# Side-chain changes in a minibinder against Hda

The surface of the DnaA regulatory inactivator Hda mixes oily side chains with charged and polar groups. A binder has to cover the former without stripping water from the latter and leaving them unpartnered. Every structure and outcome here is a computer prediction, untested in the laboratory.

Target sequence: MHQIPLPVSISEYMTFETFYSSSNKVVIDSIKDDKNKLLWIAGLKGSGKTHILQATLNYMDDGINRLLYLPMRESKDFTPDILDNLDQFDLVAIDDIENVIGDFSWEEQLLILYEELIHTKSRILISSSDTPQGLSFKLPDLASRFSLGLVDRLKPMNEEQMIEAISLHAKVRGFNLPQDVAKYLISRVPRDVSVLVDIIKLLDYESLSKQRKLTIPFIKTVLDIK

The starting design, a 93-residue minibinder with no reliable predicted placement on Hda: DDEDKEAQKVARFAQQLAADEGANDEEAEEILEELEKLLEKIKKEEEEEDDDDDDDDDDDDEERRRDRKFATIQLNIAIKLLKIKLKRRRERR

Computed backbone of the complex, before any changes:
């Protein structure tokens, strides 16, 4: 059997370390407390919901744990039977669950999943745009069940926190991002960590290729900013 | 069993790759092809095991079947996610 070489950059991308936010430490602590069998993480788009779910999977990946990630934003390409027989997983992470709330077939299968997992050692980690009370469930029993878990909210990063996050991403890639460059990037491009990380990857490549330091004039040239 | 656990690791990596907006399309296509080969191999091993079922279910056999079930679920999800990613990239061109 051939081993597939896995790019290190994906592993670097979605960890608790790269999800730096002192205001969201409570959410991370709740995840790390294995007494919390059901966690519901509410947050606005761009707040880092997918990042924290993926970071949790990376955190729990010890070669023994059985981990599953289900992106419900892709639910139109799945049927609810994807939720069958998941009771032997140690963690089931369900991302963007609002995409299937309001659909009877999906909600019925989610209720079955909940009833199967709550009686095992399995953990359920859910991300959503809103709390269970803020979503329009077709099945009140399902809404009641999800409300029994711990409900946390992700707070968006401010500018200082964003600077620290992208500087850490750069450091993990093996280079130092000067503070003035980090601040410049955040002021000129969308405040989306994944966009900023992609820009950092491009700047790293261009800096090496052209043998130039990461200065604001160089960055203006690379990103075509006037 | 080591093979099934490796398939689970590859499938989990592929799920992360599909979620990464900046991931390389050529890398995604290579991983997709490998995932499909792994899934086909696992299905073939299941058929061979079902034909020879006169023996009991000891702990080692049950663990092997559970590992294969986990790998199959993760491979199916990863394959679908990568196909969606690559289809969306092609349509934007």
């Amino acid at each position: 059997m051939h081993q597939i070489p896995l790019p290190v950059s994906i592993s670097e991308y979605m960890t608790f370390e790269t999800f730096y936010s002192s205001s969201n430490k409570v959410v991370i602590d709740s995840i790390k407390d294995d007494k919390n069998k059901l966690l519901w993480i509410a947050g606005l788009k761009g707040s880092g919901k997918t990042h924290i779910l993926q970071a949790t999977l990376n955190y729990m990946d010890d070669g023994i744990n059985r981990l599953l990630y289900l992106p419900m934003r892709e639910s139109k390409d799945f049927t609810p039977d994807i939720l069958d027989n998941l009771d032997q997983f140690d963690l089931v992470a369900i991302d963007d669950i609002e995409n299937v709330i309001g659909d009877f077939s999906w909600e019925e299968q989610l209720l079955i999943l909940y009833e199967e997992l709550i009686h095992t050692k399995s953990r359920i980690l859910i991300s959503s745009s809103d709390t269970p009370q803020g979503l329009s469930f077709k099945l009140p029993d399902l809404a009641s069940r999800f409300s029994l878990g711990l409900v946390d909210r992700l707070k968006p990063m401010n500018e200082e926190q964003m600077i620290e996050a992208i500087s850490l991403h750069a450091k993990v890639r093996g280079f130092n991002l000067p503070q003035d460059v980090a601040k410049y990037l955040i002021s000129r491009v969308p405040r989306d960590v994944s966009v900023l990380v992609d820009i950092i990857k491009l700047l790293d490549y261009e800096s090496l290729s052209k043998q130039r330091k990461l200065t604001i004039p160089f960055i203006k040239t690379v990103l075509d900013i006037k | 069993d080591d093979e099934d656990k490796e398939a689970q690791k590859v499938a989990r990596f592929a799920q992360q790759l599909a979620a990464d907006e900046g991931a390389n399309d050529e890398e995604a296509e290579e991983i997709l092809e490998e995932l499909e080969k792994l899934l086909e191999k696992i299905k073939k091993e299941e058929e061979e095991e079902d034909d020879d079922d006169d023996d009991d279910d000891d702990d080692d056999d049950e663990e092997r079947r559970r590992d294969r079930k986990f790998a199959t679920i993760q491979l199916n999800i990863a394959i679908k996610l990568l196909k969606i990613k690559l289809k969306r990239r092609r349509e934007r061109r």

Each mutant is made from the running best and compared with it. Residues belong to the binder unless marked as Hda's.

1. E21I+I73E ranks lower than the starting design, which remains the running best. The changes make a loop position oily and put a charge in helix 3. Neither design docks convincingly, so contacts cannot explain the difference.

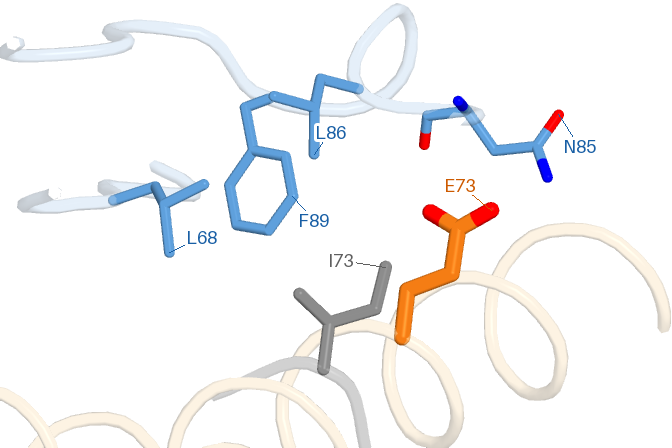
I73E near Hda's Leu68, Asn85, Leu86 and Phe89, with the old side chain gray, the new one orange and target residues blue. Here and below, any dashes link polar atoms that lie close in one sampled model; the description keeps to bonds found in a majority of the models.

2. R12H+F70Y is predicted to be tolerated, ranking about level, and is not kept. Position 12 in helix 1 gets a shorter, mostly neutral side chain, and the ring at 70 in helix 3 gains a hydroxyl. With the placement still uncertain, the tie says little about either position.

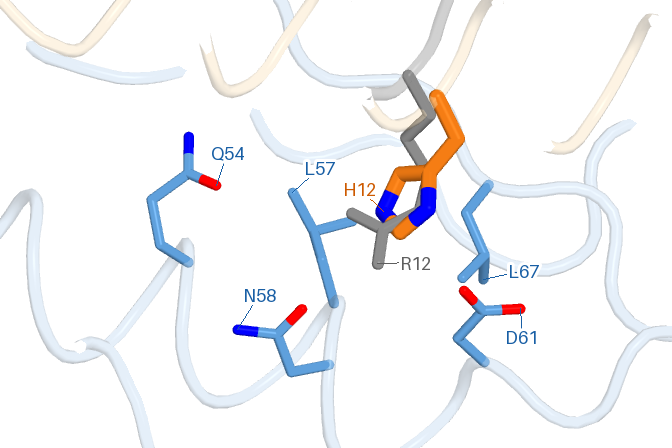
R12H near Hda's Gln54, Leu57, Asn58, Asp61 and Leu67.

3. E21S+E40A is expected to be a stronger binder and becomes the running best. A defined pose appears, in which Ser21 hydrogen-bonds from its loop to Hda's Asp198. A small hydroxyl plausibly suits that carboxylate, which would repel glutamate and get no hydrogen bond from isoleucine. Ala40 in helix 2 makes no lasting contact, but may contribute indirectly.

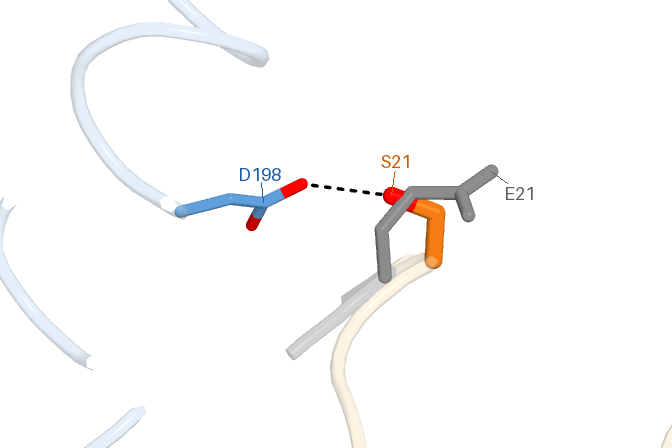
E21S beside Hda's Asp198.

4. F13L+D57E+R66K is predicted to bind better and is carried forward. In helix 1, Phe13 lay against Hda's Leu6 and Pro7, whereas the smaller Leu13 meets Hda's Ile10. Position 57, in a loop, stays clear of the target, and 66 in helix 3 only grazes it. Elsewhere, Lys9 gains a salt bridge to Hda's Asp61 and Gln16 settles against Hda's Tyr69, while Glu34 leaves Hda's Ile4. Leucine may let helix 1 seat better, though its effect is not isolated.

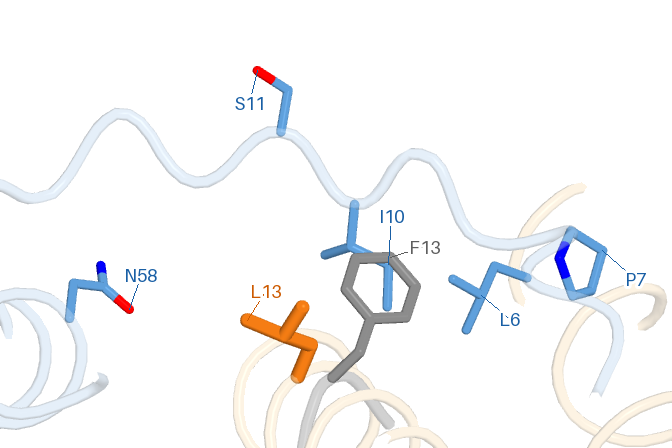
F13L among Hda's Leu6, Pro7, Ile10, Ser11 and Asn58.

5. A18S+I31T+E63R ranks far lower, and the defined pose is lost. Glu63 in helix 3 had a salt bridge with Hda's Arg66, which an arginine would repel. Ala18 and Ile31 had no steady hold on the target, but making them polar could loosen the packing of helices 1 and 2.

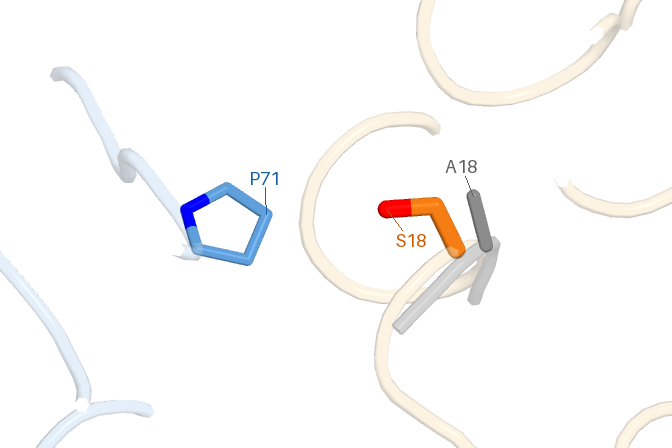
A18S near Hda's Pro71.

6. E34R+Q74N+R88K is predicted to bind far better and becomes the running best. Position 34 in helix 2 only brushes Hda's N-terminal segment before and after. In helix 3, the shorter Asn74 stays against Hda's Phe89 but gives up the hydrogen bond that Gln74 made to the backbone of Hda's Leu67. Arg88 paired with Hda's Glu74 and Asp77; Lys88 pairs with Glu74 alone and packs against it.

The binder also shifts. Gln15 takes over the bond to Hda's Leu67 backbone, and Arg12 hydrogen-bonds to Hda's Gln54 and Asn58, as both Lys9 and Arg12 lose their salt bridges to Hda's Asp61. Shortening residue 74 may make room for this network, but the three changes share the credit.

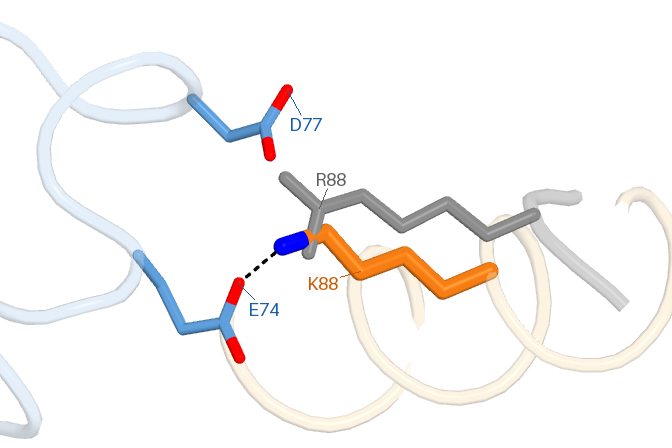
R88K beside Hda's Glu74 and Asp77.

7. Q15A+Q16L+S21N is expected to be a much weaker binder, with no dependable pose. Gln15 in helix 1 hydrogen-bonded to the backbone of Hda's Leu67 and Tyr69, and Gln16 bonded to Hda's Asn58 while touching Hda's Ile10. Neither alanine nor leucine can supply those bonds. Asn21 is still polar, but may fit Hda's Asp198 less well than serine.

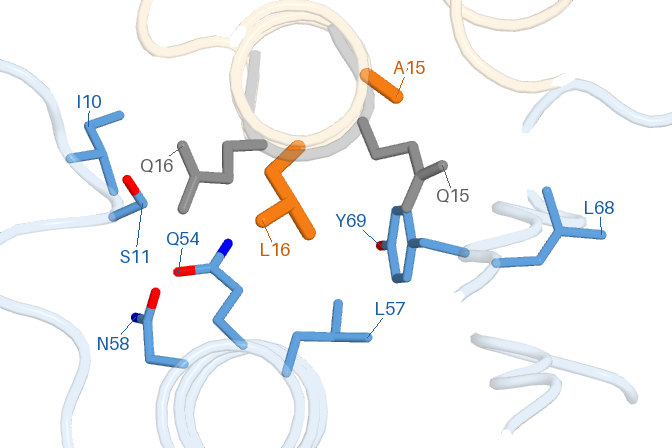
Q16L and Q15A near Hda's Ile10, Asn58, Leu68 and Tyr69.

8. Q15Y+Q16D+R34W also ranks far lower and fails to settle on the target. Tyrosine is bulky and lacks the amide with which Gln15 gripped Hda's backbone, and Asp16 is shorter than glutamine and charged. Trp34 adds bulk where arginine made only glancing contact. Together with mutant 7, this suggests that the reach and amide chemistry of at least one glutamine matter.

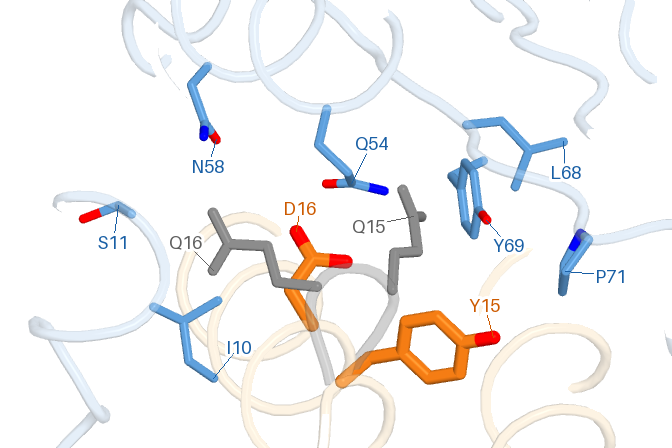
Q15Y and Q16D, laid onto the earlier design's pose, near Hda's Ile10, Asn58, Leu68 and Tyr69.

9. L13I+A19S+L81F is predicted to be severely damaging, and no clear pose survives. Leu13 rested on Hda's Leu6, Ala19 on Hda's Gln54 and Tyr69, and Leu81 in helix 3 on Hda's Pro71 and Phe78. Earlier branching at 13, a hydroxyl at 19 or a ring at 81 could each upset a close fit.

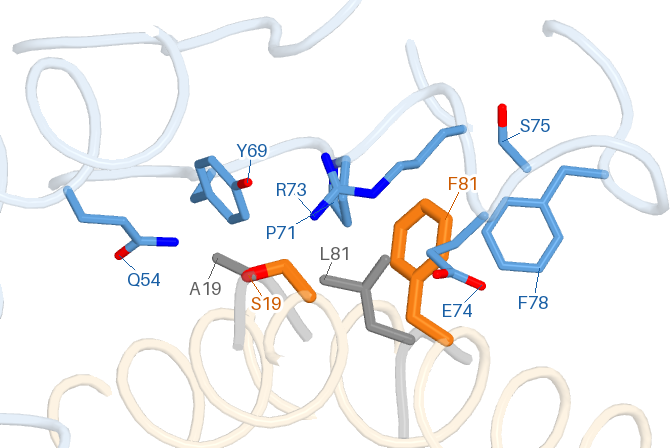
L81F and A19S near Hda's Gln54, Tyr69, Pro71 and Phe78.

10. Q8M+A19V is predicted to bind much worse, though it still docks. In helix 1, Met8 loses the faint contacts of Gln8, and Val19 touches Hda's Thr50 and Tyr69 where alanine touched Gln54 and Tyr69. Arg12 leaves Hda's Gln54 and Leu57 for Asp61, Gln15 loses its bond to Hda's Leu67 backbone, and Glu63 pairs with Hda's Arg66. Valine may wedge the helix out of position, with the new salt bridges failing to compensate.

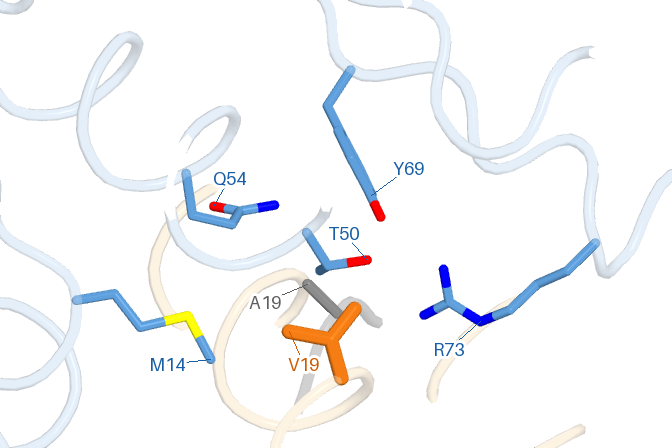
A19V near Hda's Thr50, Gln54 and Tyr69.

11. With L13M+L81K, the design ranks far lower and has no reliable placement. Methionine keeps position 13 oily but is more flexible than the leucine that met Hda's Leu6. The likelier culprit is Lys81, which brings a charge to the nonpolar patch at Hda's Pro71 and Phe78.

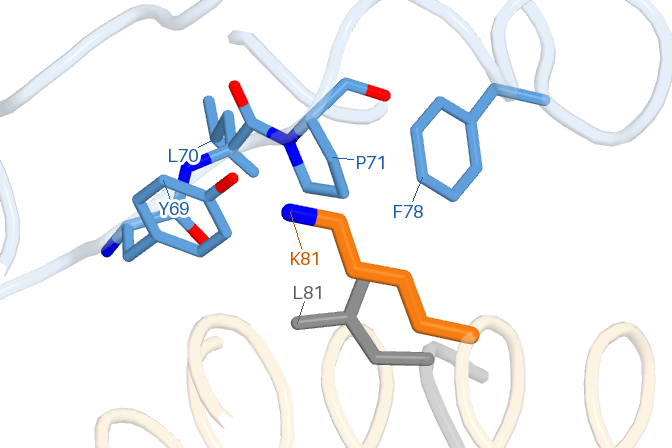
L81K, laid onto the earlier design's pose, near Hda's Tyr69, Leu70, Pro71 and Phe78.

12. R12Y+L81R is expected to be a far weaker binder and likewise loses the pose. Tyrosine is unlikely to reproduce the way Arg12 lies along Hda's Leu57 while bonding to Hda's Gln54 and Asn58. Arg81 again puts a charge on the oily patch. Phenylalanine, lysine and arginine at 81 all accompany large losses, suggesting that both shape and oiliness count, though none is tried alone.

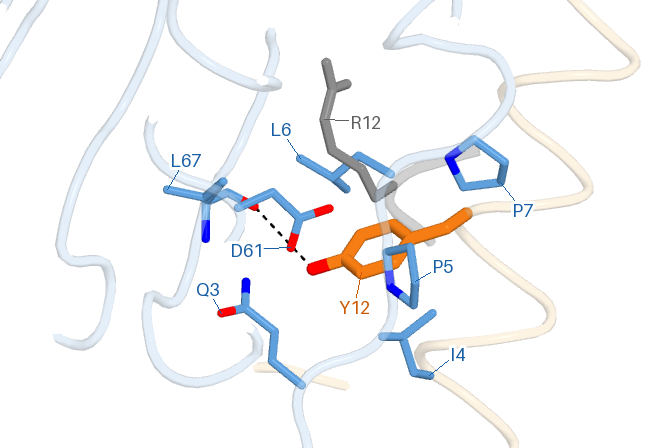
R12Y near Hda's Leu6, Pro7, Asp61 and Leu67.

13. For K9E+E27M+I77L, predicted binding is much worse and the placement becomes uncertain. Lys9 had no lasting contact, though reversing its charge may be unfavorable near Hda's Asp61. Glu27 in helix 2 lay against Hda's Pro7, and Ile77 in helix 3 against Hda's Leu68 and Ile82. Leucine's different branching could spoil that fit, but the contacts single out no cause.

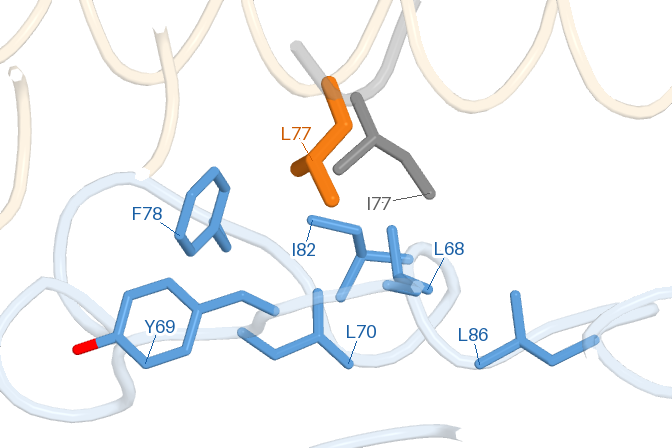
I77L among Hda's Leu68, Phe78, Ile82 and Leu86.

14. E6Q+F70D+I73R is predicted to be highly damaging, leaving no settled pose. Glu6 in helix 1 only skimmed Hda's Gln3. In helix 3, however, Phe70 covered Hda's Arg66, Gln88 and Phe89, and Ile73 lay against Hda's Asn85. Replacing both with charged residues probably removes nonpolar packing and makes the helix costly to bury.

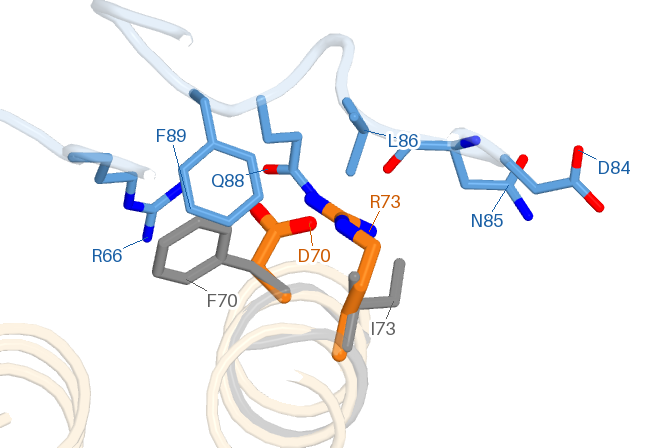
I73R and F70D, laid onto the earlier design's pose, near Hda's Arg66, Asn85, Gln88 and Phe89.

15. G22P+E30D+I84N ranks far lower and docks in a shifted pose. Gly22 in the loop made a backbone hydrogen bond to Hda's Asp198; proline, which has no backbone NH, touches Hda's Ile10 instead. Asn84 in helix 3 trades packing on Hda's Glu74, Asp77 and Phe78 for a hydrogen bond to Glu74. Position 30 in helix 2 stays off the target. Although Ile77 gains packing, Arg12 and Gln15 lose hydrogen bonds, so the disturbance appears to spread across the interface.

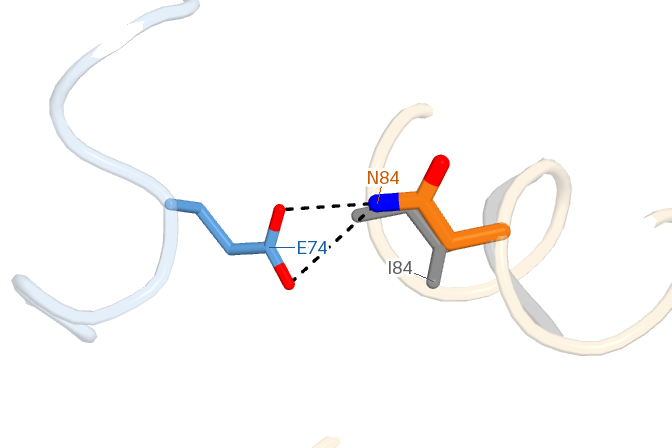
I84N beside Hda's Glu74, with the old binder laid onto the new pose.

16. K9M+R12L+E30D is predicted to bind far worse. Positions 9 and 30 make no steady contact before or after. Leu12 packs against Hda's Leu67 but cannot make the bonds from Arg12 to Hda's Gln54 and Asn58, and Gln15 loses both of its bonds to Hda's backbone. New contacts from Gln8, Val10 and Glu63 do not make up the loss, which suggests that Arg12 helps hold helix 1 in register.

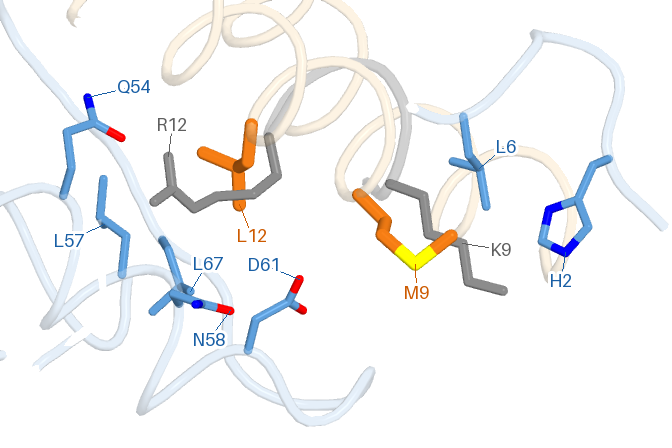
R12L and K9M near Hda's Gln54, Leu57, Asn58, Asp61 and Leu67.

The overall best is mutant 6, which carries F13L+E21S+E34R+E40A+D57E+R66K+Q74N+R88K. It ranks far higher than the start, and its interface is predicted with confidence.

Final sequence: DDEDKEAQKVARLAQQLAADSGANDEEAEEILERLEKLLAKIKKEEEEEDDDDDDDEDDDDEERRKDRKFATINLNIAIKLLKIKLKKRRERR

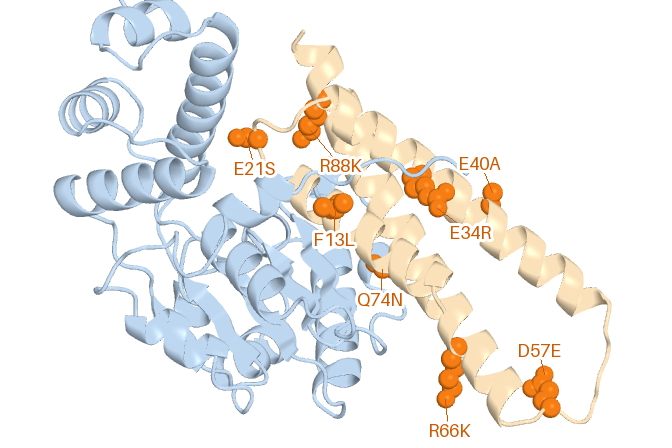
The final complex, with Hda pale blue, the binder pale orange and side chains that differ from the start as orange spheres.

## What the predictions favor against Hda

Because the changes come in groups, each preference is an inference. On helix 1, the predictions favor long hydrogen-bonding side chains: Arg12 for Hda's Gln54 and Asn58, Gln15 for the backbone of Hda's Leu67 and Tyr69, and Gln16 for Hda's Asn58. Beside them, Leu13 and Leu17 cover Hda's Leu6 and Ile10, and a small Ala19 fits against Hda's Tyr69. In the following loop, Ser21 and the backbone of Gly22 meet Hda's Asp198, while Asp20 pairs with Hda's Lys201.

On helix 3, they favor a nonpolar stripe of Phe70, Ile73, Ile77, Leu81 and Ile84 over the surface that includes Hda's Leu68, Pro71, Phe78, Ile82 and Phe89, with a short Asn74 alongside. Complementary charges flank it: Asp67 meets Hda's Arg66, and Lys87 and Lys88 meet Hda's Asp77 and Glu74.

They disfavor charged or polar residues in that stripe, extra bulk at 19, an acid at 21, proline at 22, and extra packing or salt bridges gained at the expense of the hydrogen bonds from Arg12 and Gln15.